The target was a biliverdin-producing heme oxygenase from Erythrobacteraceae.

Target sequence: MSESLEPDRSKERRRQTLRLHLRGATAALHDRLDTAMRPPEDWRARGEYVRFLTTQYEARVPIEKWLFENAPEELTPPEQSPLLAHDIAALGAQLPARRVEFALKDKGDASMLGAAWVLAGSSLGNRAMLHDMRRVLPDQNQWPAAFLSSTAMTEFWQGLRPALEAPASVHDEELAEQAARQIFDHFLAVADAMRPQDRVEQTQ

Starting nanobody, numbered sequentially along the chain: EVQLVESGGGLVQAGGSLRLSCVASGITKRLGAMAWYRQPPGNERDWVATIGSGDILYADSVKGRFTVSRDNAKNTLYLQMNSLEPEDTATYYCWDGMRDIWGQGTLVTVSS

Modelled complex:
């Protein structure tokens, strides 16, 4: 087969890209997050849409604040929480008053890039969800959709690509992975707290 | 520390135009998401417009008449108000959403 090929010195330079490393290392968390942050089963159900938006808002506010204060500008994701706040208010719902704090364990650029990768990727499905919602609702009765219709995260993702498509040192891969896991874990924790089962946690 | 100062308010006849400015001082990093709010006399503050890192949103009551913009080099937020109506009479405030800081406001009075 290919047994005649010598080990090539260039193979030592062909490390997988940072993005491929991160995707492989966090695949299970990504699958869990997709399940936990699922869109409304019925886009016509205002309550399901409100719950979807408030879960997104509660998860993103502390992360966005921390990154705005701590990350370099080119690694700071565009703020989605003001868009979510607008949509929630336009639906006549109240913003959650939760104060779940967030901070990355490491403040280096590799960690910031790992966190940015998760946040940029978290909005890639928004255009498909917007399409699904618009398909089932009449044009004059559409829900407010500033969050779902924003293109800012797509543009941010494109700006990250040079760093994500390059290889990184083993140390930087580990730092980026650790940060990505922190973001996934934070989203999952918020999603767990916002599930309908959480109403049973109140004393009865 | 960051401070926001609005200017450009005044008396204008219905159908007229005004341009409001909000200058941010004390910026050590950058402006994040910013918004304009207004408070009509005797009423609560109402949202007018938001400008984020790539998104611009307007209240339905001002769409097509108001335009928000930003000059990052001058750390200045603008609100261009056209086709003004008496219902636009209010004190206009700018808000820094990331820092939760408000300006002192600038009064706009639209006469019939």
């Amino acid at each position: 087969m290919s047994e005649s090929l010598e080990p090539d010195r260039s193979k030592e330079r062909r490390r997988q890209t940072l993005r491929l490393h991160l995707r492989g290392a966090t695949a299970a968390l990504h699958d869990r997050l997709d399940t936990a942050m699922r869109p409304p089963e019925d886009w016509r159900a205002r309550g399901e849409y409100v719950r979807f938006l408030t879960t997104q808002y509660e998860a993103r506010v502390p992360i966005e604040k921390w990154l705005f204060e701590n990350a370099p500008e080119e690694l700071t994701p565009p703020e989605q929480s003001p868009l979510l706040a607008h949509d929630i208010a336009a639906l006549g719902a109240q913003l959650p008053a939760r104060r779940v704090e967030f901070a990355l364990k490491d403040k280096g650029d590799a960690s910031m890039l790992g966190a940015a990768w998760v946040l940029a990727g978290s909005s890639l499905g928004n255009r498909a969800m917007l399409h699904d919602m618009r398909r089932v609702l009449p044009d004059q009765n559409q829900w407010p959709a500033a969050f779902l219709s924003s293109t800012a995260m797509t543009e941010f993702w494109q700006g990250l690509r040079p760093a994500l498509e390059a290889p990184a040192s083993v140390h930087d891969e580990e730092l980026a992975e650790q940060a990505a896991r922190q973001i996934f874990d934070h989203f999952l924790a918020v999603a767990d707290a916002m599930r309908p089962q959480d109403r049973v946690e109140q004393t009865q | 520390e960051v401070q926001l100062v609005e200017s450009g308010g005044g008396l204008v006849q219905a159908g007229g135009s005004l341009r409001l400015s909000c200058v941010a001082s004390g910026i050590t990093k950058r402006l994040g998401a910013m918004a304009w709010y207004r408070q009509p006399p005797g009423n609560e503050r109402d949202w007018v417009a938001t400008i984020g890192s790539g998104d611009i949103l307007y209240a339905d009551s001002v769409k097509g008449r108001f335009t928000v913009s930003r000059d990052n080099a001058k750390n200045t937020l603008y609100l261009q108000m056209n086709s003004l109506e008496p219902e636009d009479t209010a004190t206009y405030y700018c808000w820094d959403g990331m820092r939760d800081i408000w300006g002192q406001g600038t009064l706009v009075t639209v006469s019939s």

Every structure and effect reported here was predicted by computation rather than measured.

The first candidate carried D55F in CDR2, where the binder's Asp55 had rested against the target's Leu83 and hydrogen-bonded to its Ser150. Benchmarked against the starting design, it ranked higher for predicted binding and became the current lead. Phe55 gave up the hydrogen bond and lay across the target's Glu79, Pro82 and Leu83, a partly nonpolar patch whose burial may have repaid the loss.

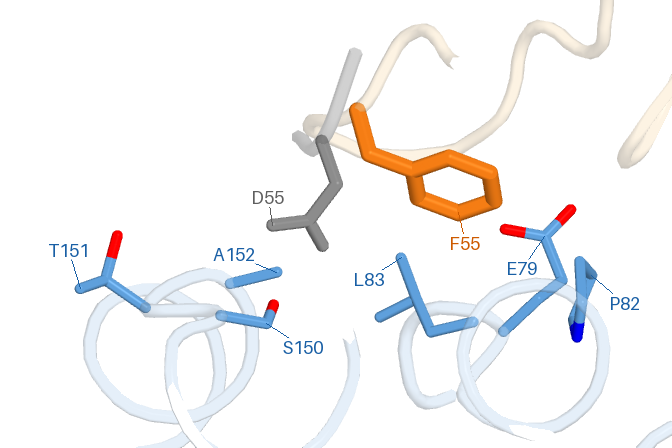
D55F is shown with the old side chain gray, the new one orange, and target residues including Glu79, Pro82, Leu83 and Ser150 blue. Each close-up shows one of several predicted models, with close polar atoms joined by dashes; the text goes by what most predictions agree on, which may be fewer bonds.

In CDR3, M98W replaced a methionine that touched the target's Glu64, Lys65, Phe68 and Glu79. Under this swap, interaction was predicted to be strongly disfavoured compared with the current lead. The binder could not be placed reliably, so no contacts explained the result, although the rigid indole may have fitted poorly in this version of the loop.

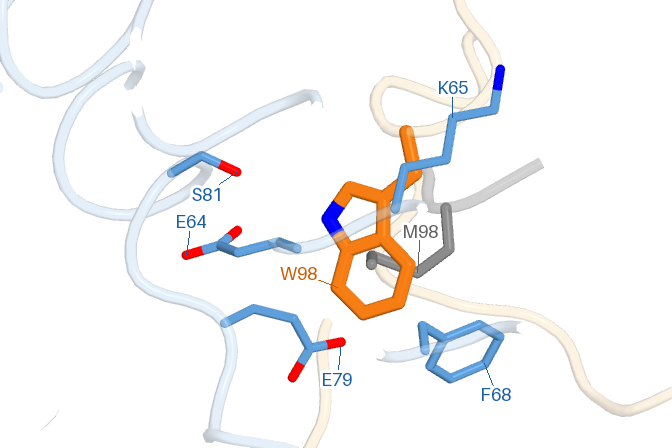
M98W is shown with target residues Glu64, Lys65, Phe68, Glu79 and Ser81.

The CDR1 swap K29F changed a lysine that hydrogen-bonded to the target backbone at Phe68, Glu69 and Ala71. Relative to the current lead, the candidate was expected to bind far worse. No dependable complex emerged. The lysine's amine probably suited the exposed carbonyls at this helix end, to which a phenyl ring could donate no equivalent bonds.

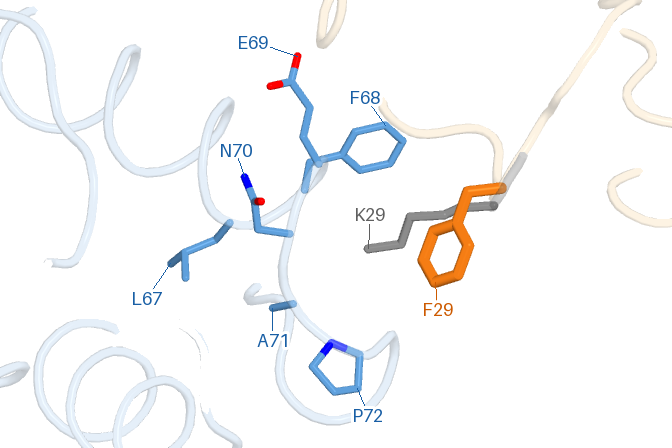
K29F is shown with the target stretch from Leu67 to Pro72.

R30Y and L57T were made together. Arg30 in CDR1 had contacted the target's Phe68 and Glu73 and hydrogen-bonded to its Thr76, while Leu57 in CDR2 lay against the target's Leu83 and His86. The variant was predicted to associate much less readily than the current lead. Its position on the target was uncertain, and the loss of either arginine's polar reach or leucine's nonpolar bulk could have been responsible.

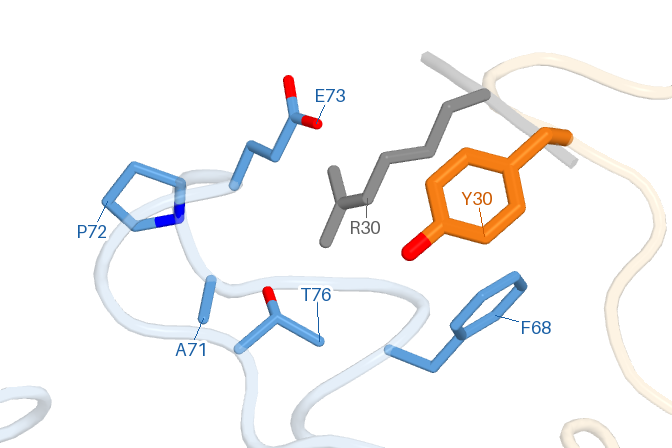
R30Y is shown with target residues Phe68, Glu73 and Thr76.

The next candidate combined G32P with F55E. Gly32 in CDR1 had only grazed the target's Phe68 and Glu79, whereas the binder's Phe55 covered the target's Glu79, Pro82 and Leu83. After these swaps, the binder was modelled as holding on more tightly than the current lead, and both were kept. Pro32 met the target's Phe68, and Glu55 just reached its Leu83 and Ser150. The binder also shifted, bringing its Trp95 onto the target's Leu95 and its Gly97 backbone into a hydrogen bond with the target's Arg98. This repositioning may explain the gain, which neither swap could claim alone.

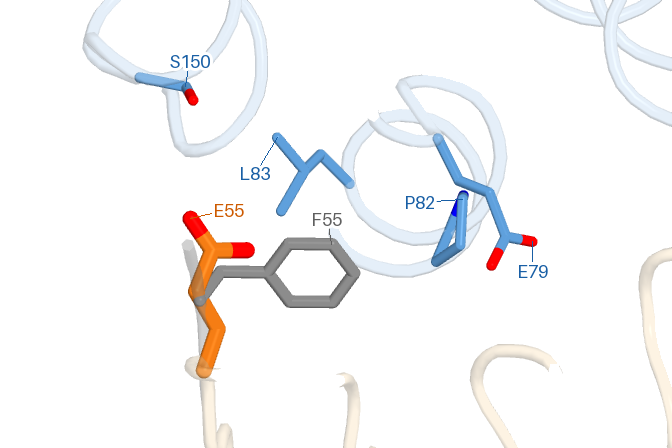
F55E is shown with target residues Glu79, Pro82, Leu83 and Ser150.

L31K and A33S altered CDR1, where Leu31 had brushed the target's Phe68, and Ala33 had touched the target's Pro82 while bonding through its own backbone to the target's Glu79. Benchmarked against the current lead, the pair ranked far lower for predicted binding. No trustworthy arrangement was found. The added charge or a hydroxyl beside the nonpolar proline might have been at fault.

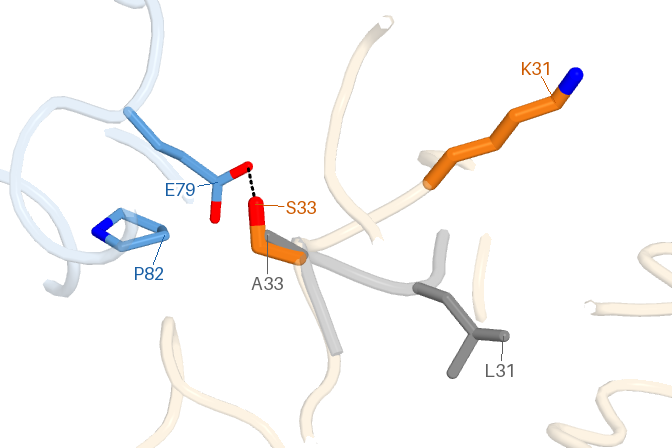
A33S and L31K are shown with target residues Glu79 and Pro82.

M98W was then tried on the shifted binder, whose Met98 contacted the target's Lys65, Phe68 and Glu79. Under this swap, the computed interaction was strongly disfavoured against the current lead. Trp98 kept those partners and hydrogen-bonded to the target's Glu64 and Ser81, but the binder's Gly97 and Asp100 both lost hold of the target's Arg98. Accommodating the larger ring seemed to cost the neighbouring loop its contacts.

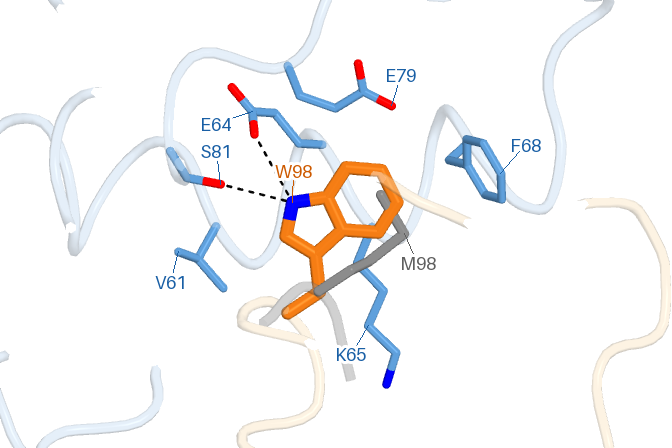
M98W is shown with target residues Val61, Glu64, Lys65, Phe68, Glu79 and Ser81.

R99E and D100N changed two CDR3 charges. The binder's Arg99 had skimmed the target's Lys65, Phe68, Glu69 and Arg98, and its Asp100 had leaned on that same Arg98. Relative to the current lead, the candidate was expected to bind worse. Glu99 formed a salt bridge with the target's Lys65 but sat near its like-charged Glu69, Asn100 made only faint contacts, and the binder's Gly97 lost its backbone bond. These costs plausibly outweighed the new bridge.

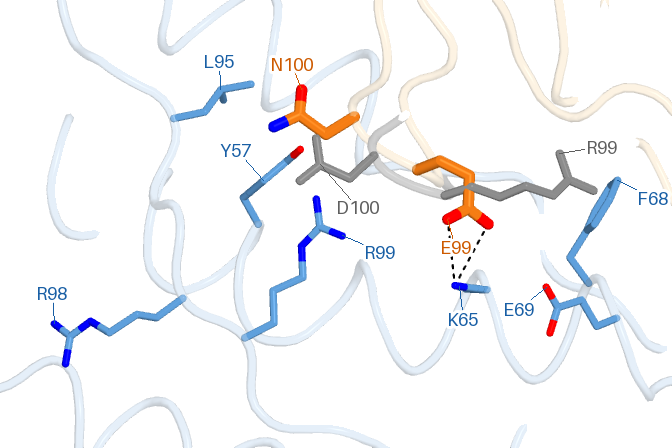
R99E and D100N are shown with target residues including Lys65, Glu69 and Arg98.

G97F was next paired with M98W. The binder's Gly97 had offered only its backbone bond to the target's Arg98, and Met98 lay against the target's Lys65, Phe68 and Glu79. The variant was predicted to associate more readily than the current lead, and replaced it. Phe97 covered the target's Ser81, Pro82 and Ala85, while Trp98 added the target's Val61, Glu64 and Ser81 to methionine's partners. Both backbones bonded to the target's Arg98. Since M98W alone had fared badly in the same background, Phe97 made the difference, perhaps by steadying the loop around the indole.

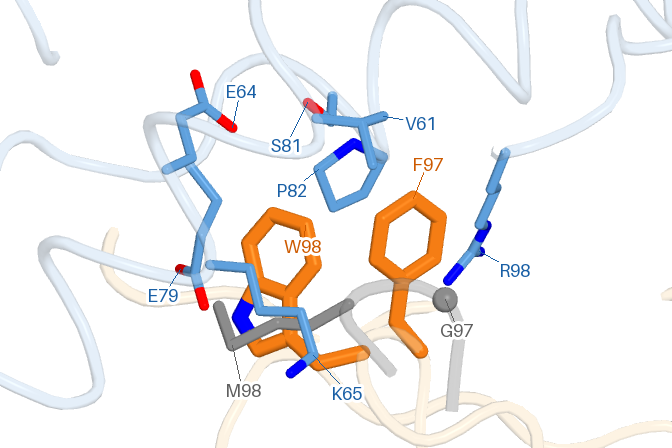
G97F and M98W are shown with target residues including Val61, Glu64, Ser81, Pro82 and Arg98.

W95Q and F97V replaced two CDR3 aromatics, Trp95, which scarcely reached the target's Arg98, and Phe97, which lay on the target's Ser81, Pro82 and Ala85. After these swaps, the modelled hold was much looser than that of the current lead. Neither new residue kept a stable contact, though the binder's Arg99 gained a salt bridge to the target's Glu69. Lost aromatic packing was a likely cause, but the two effects could not be separated.

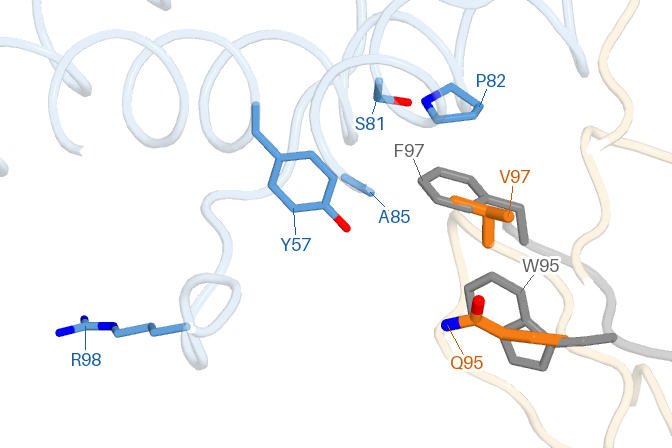
F97V and W95Q are shown with target residues Tyr57, Ser81, Pro82, Ala85 and Arg98.

Another candidate joined K29N to F97I. The binder's Lys29 had bonded to the target backbone at Phe68 and Ala71, and its Phe97 occupied the patch around the target's Pro82. Benchmarked against the current lead, it ranked lower for computed binding. Asn29 made no lasting contact, and Ile97 touched the target's Tyr57 and Pro82 without the backbone bond to its Arg98. Asparagine may have been too short, isoleucine a poor substitute for a flat ring, or both.

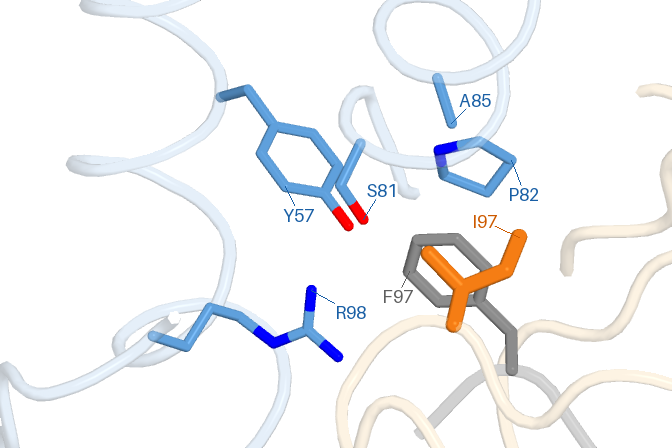
F97I is shown with target residues Tyr57, Ser81, Pro82, Ala85 and Arg98.

F97Q changed only the phenylalanine, which contacted the target's Ser81, Pro82, Ala85 and Arg98. Under this swap, interaction was predicted to be heavily disfavoured compared with the current lead. Gln97 met the target's Tyr57 and hydrogen-bonded to its Ser81, but let go of the other three residues. A new polar bond apparently could not replace the ring's packing and the backbone bond that accompanied it.

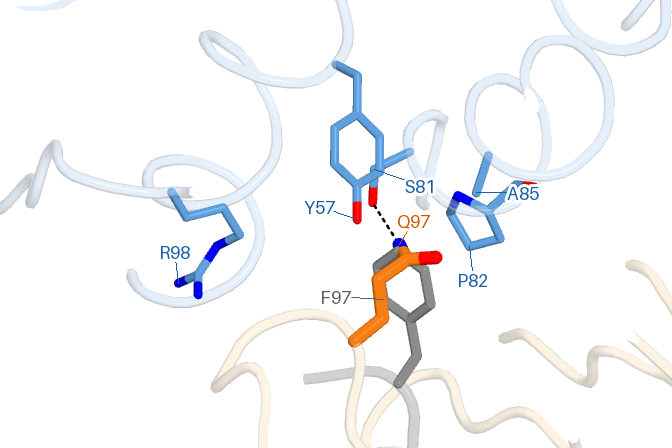
F97Q is shown with target residues Tyr57, Ser81, Pro82, Ala85 and Arg98.

In CDR2, T50N replaced a threonine in glancing contact with the target's Pro82. Relative to the current lead, the candidate was expected to bind worse. Asn50 lightly touched the target's Pro82 and His86, and nothing was lost elsewhere, so the contacts did not explain the decline.

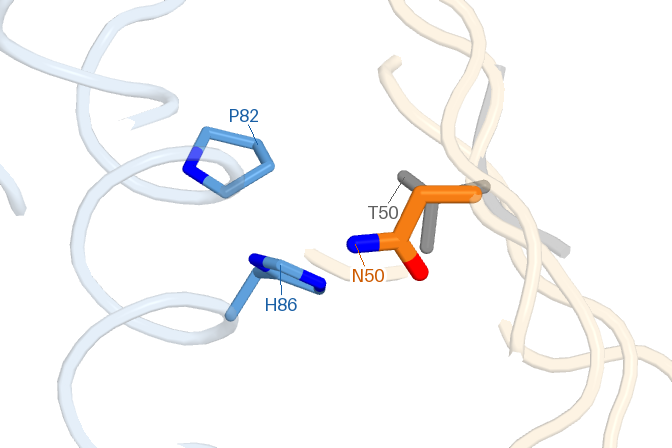
T50N is shown with target residues Pro82 and His86.

P32G restored the original CDR1 glycine in place of a proline that rested on the target's Phe68. The variant was predicted to associate more readily than the current lead and was carried forward. Gly32 made only marginal contacts, while the binder's Arg30 moved from the target's Glu73 onto its Thr76. A freer backbone may have let the loop settle, and the earlier gain alongside F55E need not have come from proline.

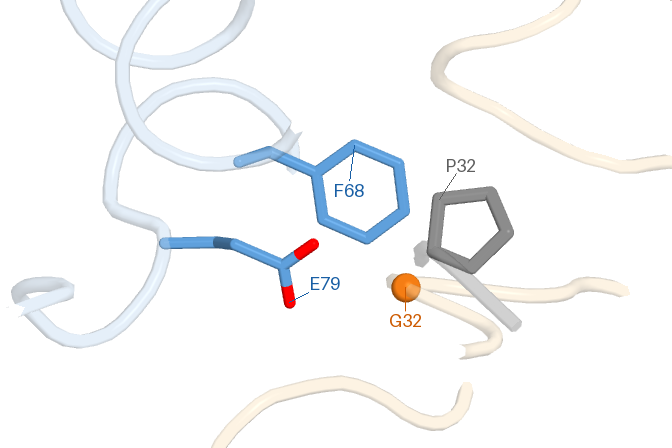
P32G is shown with target residues Phe68 and Glu79.

G32F was combined with E55Q. The binder's Gly32 had hardly touched the target's Phe68 and Glu79, while its Glu55 now lay against the target's Leu83 and hydrogen-bonded to the target's Ser150. After these swaps, the binder was modelled as holding on far more loosely than the current lead. Phe32 pressed on both of glycine's neighbours, Gln55 traded the target's Ser150 for Ala152, and the binder's Ser53 and Trp98 each lost a hydrogen bond to the target's Glu79. Crowding around that glutamate was one possible cause.

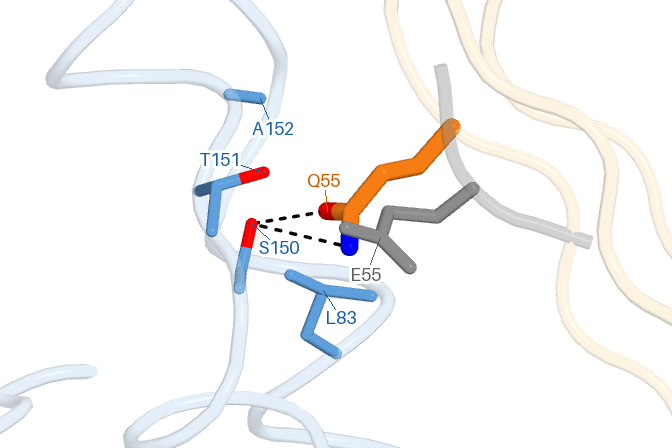
E55Q is shown with target residues Leu83, Ser150, Thr151 and Ala152.

E55Q was also paired with D100N, changing the glutamate that met the target's Leu83 and Ser150 and an aspartate that by now had no persistent partner. Benchmarked against the current lead, this candidate ranked about equally for predicted binding and was not adopted. Gln55 retained only the Leu83 contact, and Asn100 stayed unengaged. Both charges and the Ser150 bond thus appeared dispensable, which pointed to Phe32 as the likelier problem in the preceding candidate.

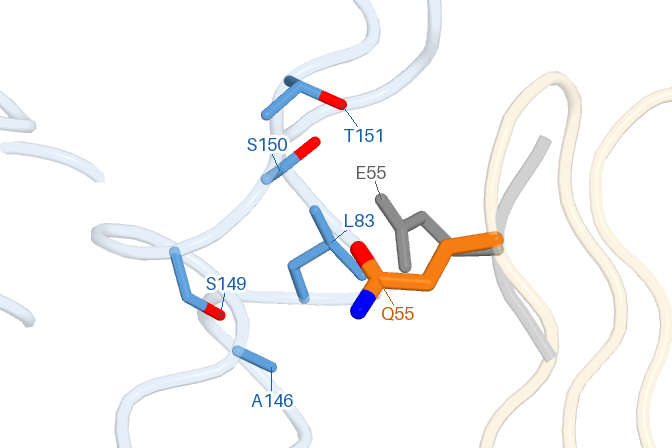
E55Q is shown with target residues including Leu83, Ala146 and Ser150.

S53D and L57F both lay in CDR2. Ser53 had touched the target's Pro78 and hydrogen-bonded to the side chain and backbone of its Glu79, while Leu57 contacted the target's His86 and Ala146. Under these swaps, the computed interaction was disfavoured against the current lead. Phe57 kept leucine's partners and added the target's Leu83. Asp53 preserved the backbone bonds but set a negative charge beside Glu79, making repulsion a plausible, though not isolated, cause.

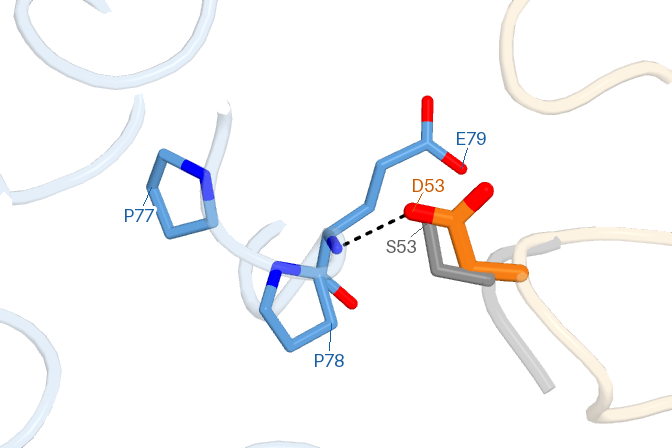
S53D is shown with target residues Pro77, Pro78 and Glu79.

S53I and W98L replaced two binder residues that hydrogen-bonded to the target's Glu79, the tryptophan also spanning its Val61, Glu64, Lys65, Phe68 and Ser81. Relative to the current lead, the candidate was expected to bind worse. Ile53 moved onto the target's Pro82 and Leu83, and Leu98 no longer reached its Val61 or Ser81. Neither hydrogen-bonded to Glu79, so lost polar contacts and reduced coverage may both have contributed.

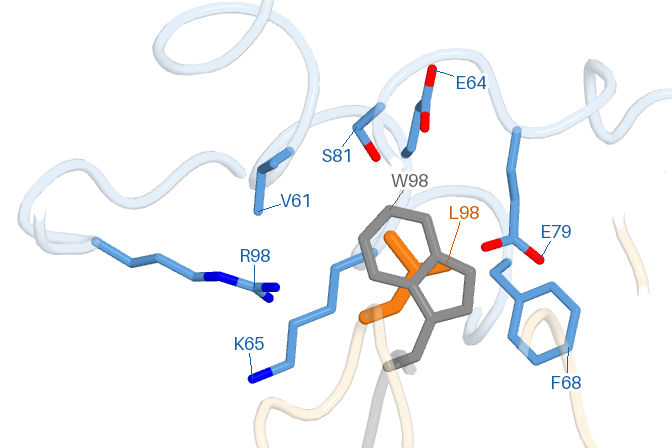
W98L is shown with target residues including Val61, Phe68, Glu79 and Ser81.

The best design overall was the lead established by P32G. It differed from the start by D55E, G97F and M98W, ranked far above it for predicted binding, and had a confidently modelled interface.

Final sequence: EVQLVESGGGLVQAGGSLRLSCVASGITKRLGAMAWYRQPPGNERDWVATIGSGEILYADSVKGRFTVSRDNAKNTLYLQMNSLEPEDTATYYCWDFWRDIWGQGTLVTVSS

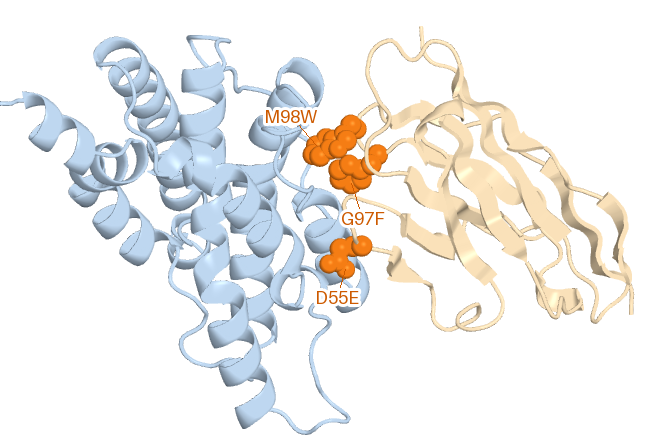
The whole final complex is shown with the target pale blue, the binder pale orange, and the side chains changed by D55E, G97F and M98W as orange spheres.

The predictions favoured a binder that covered the target's surface around Phe68 and Pro82 while supplying hydrogen bonds to its Glu79. In CDR3, this meant phenylalanine at 97 together with tryptophan at 98. Tryptophan fared badly beside glycine, and every candidate that gave up the ring at 97 lost ground. In CDR1, the preference was for long hydrogen-bond donors, Lys29 and Arg30, directed at the target's helix end and the loop running to its Thr76, with small residues at binder positions 32 and 33.

In CDR2, the predictions favoured a small, neutral hydroxyl at 53 and the retention of Thr50 and Leu57, the latter joining framework Trp47 against the target's His86. Binder position 55 was more permissive, accepting varied side chains near the target's Leu83. The changes to avoid, some inferred only from paired swaps, were bulk at binder position 32, acidic groups beside the target's Glu69 or Glu79, and new polar bonds gained at the expense of aromatic packing or existing backbone contacts.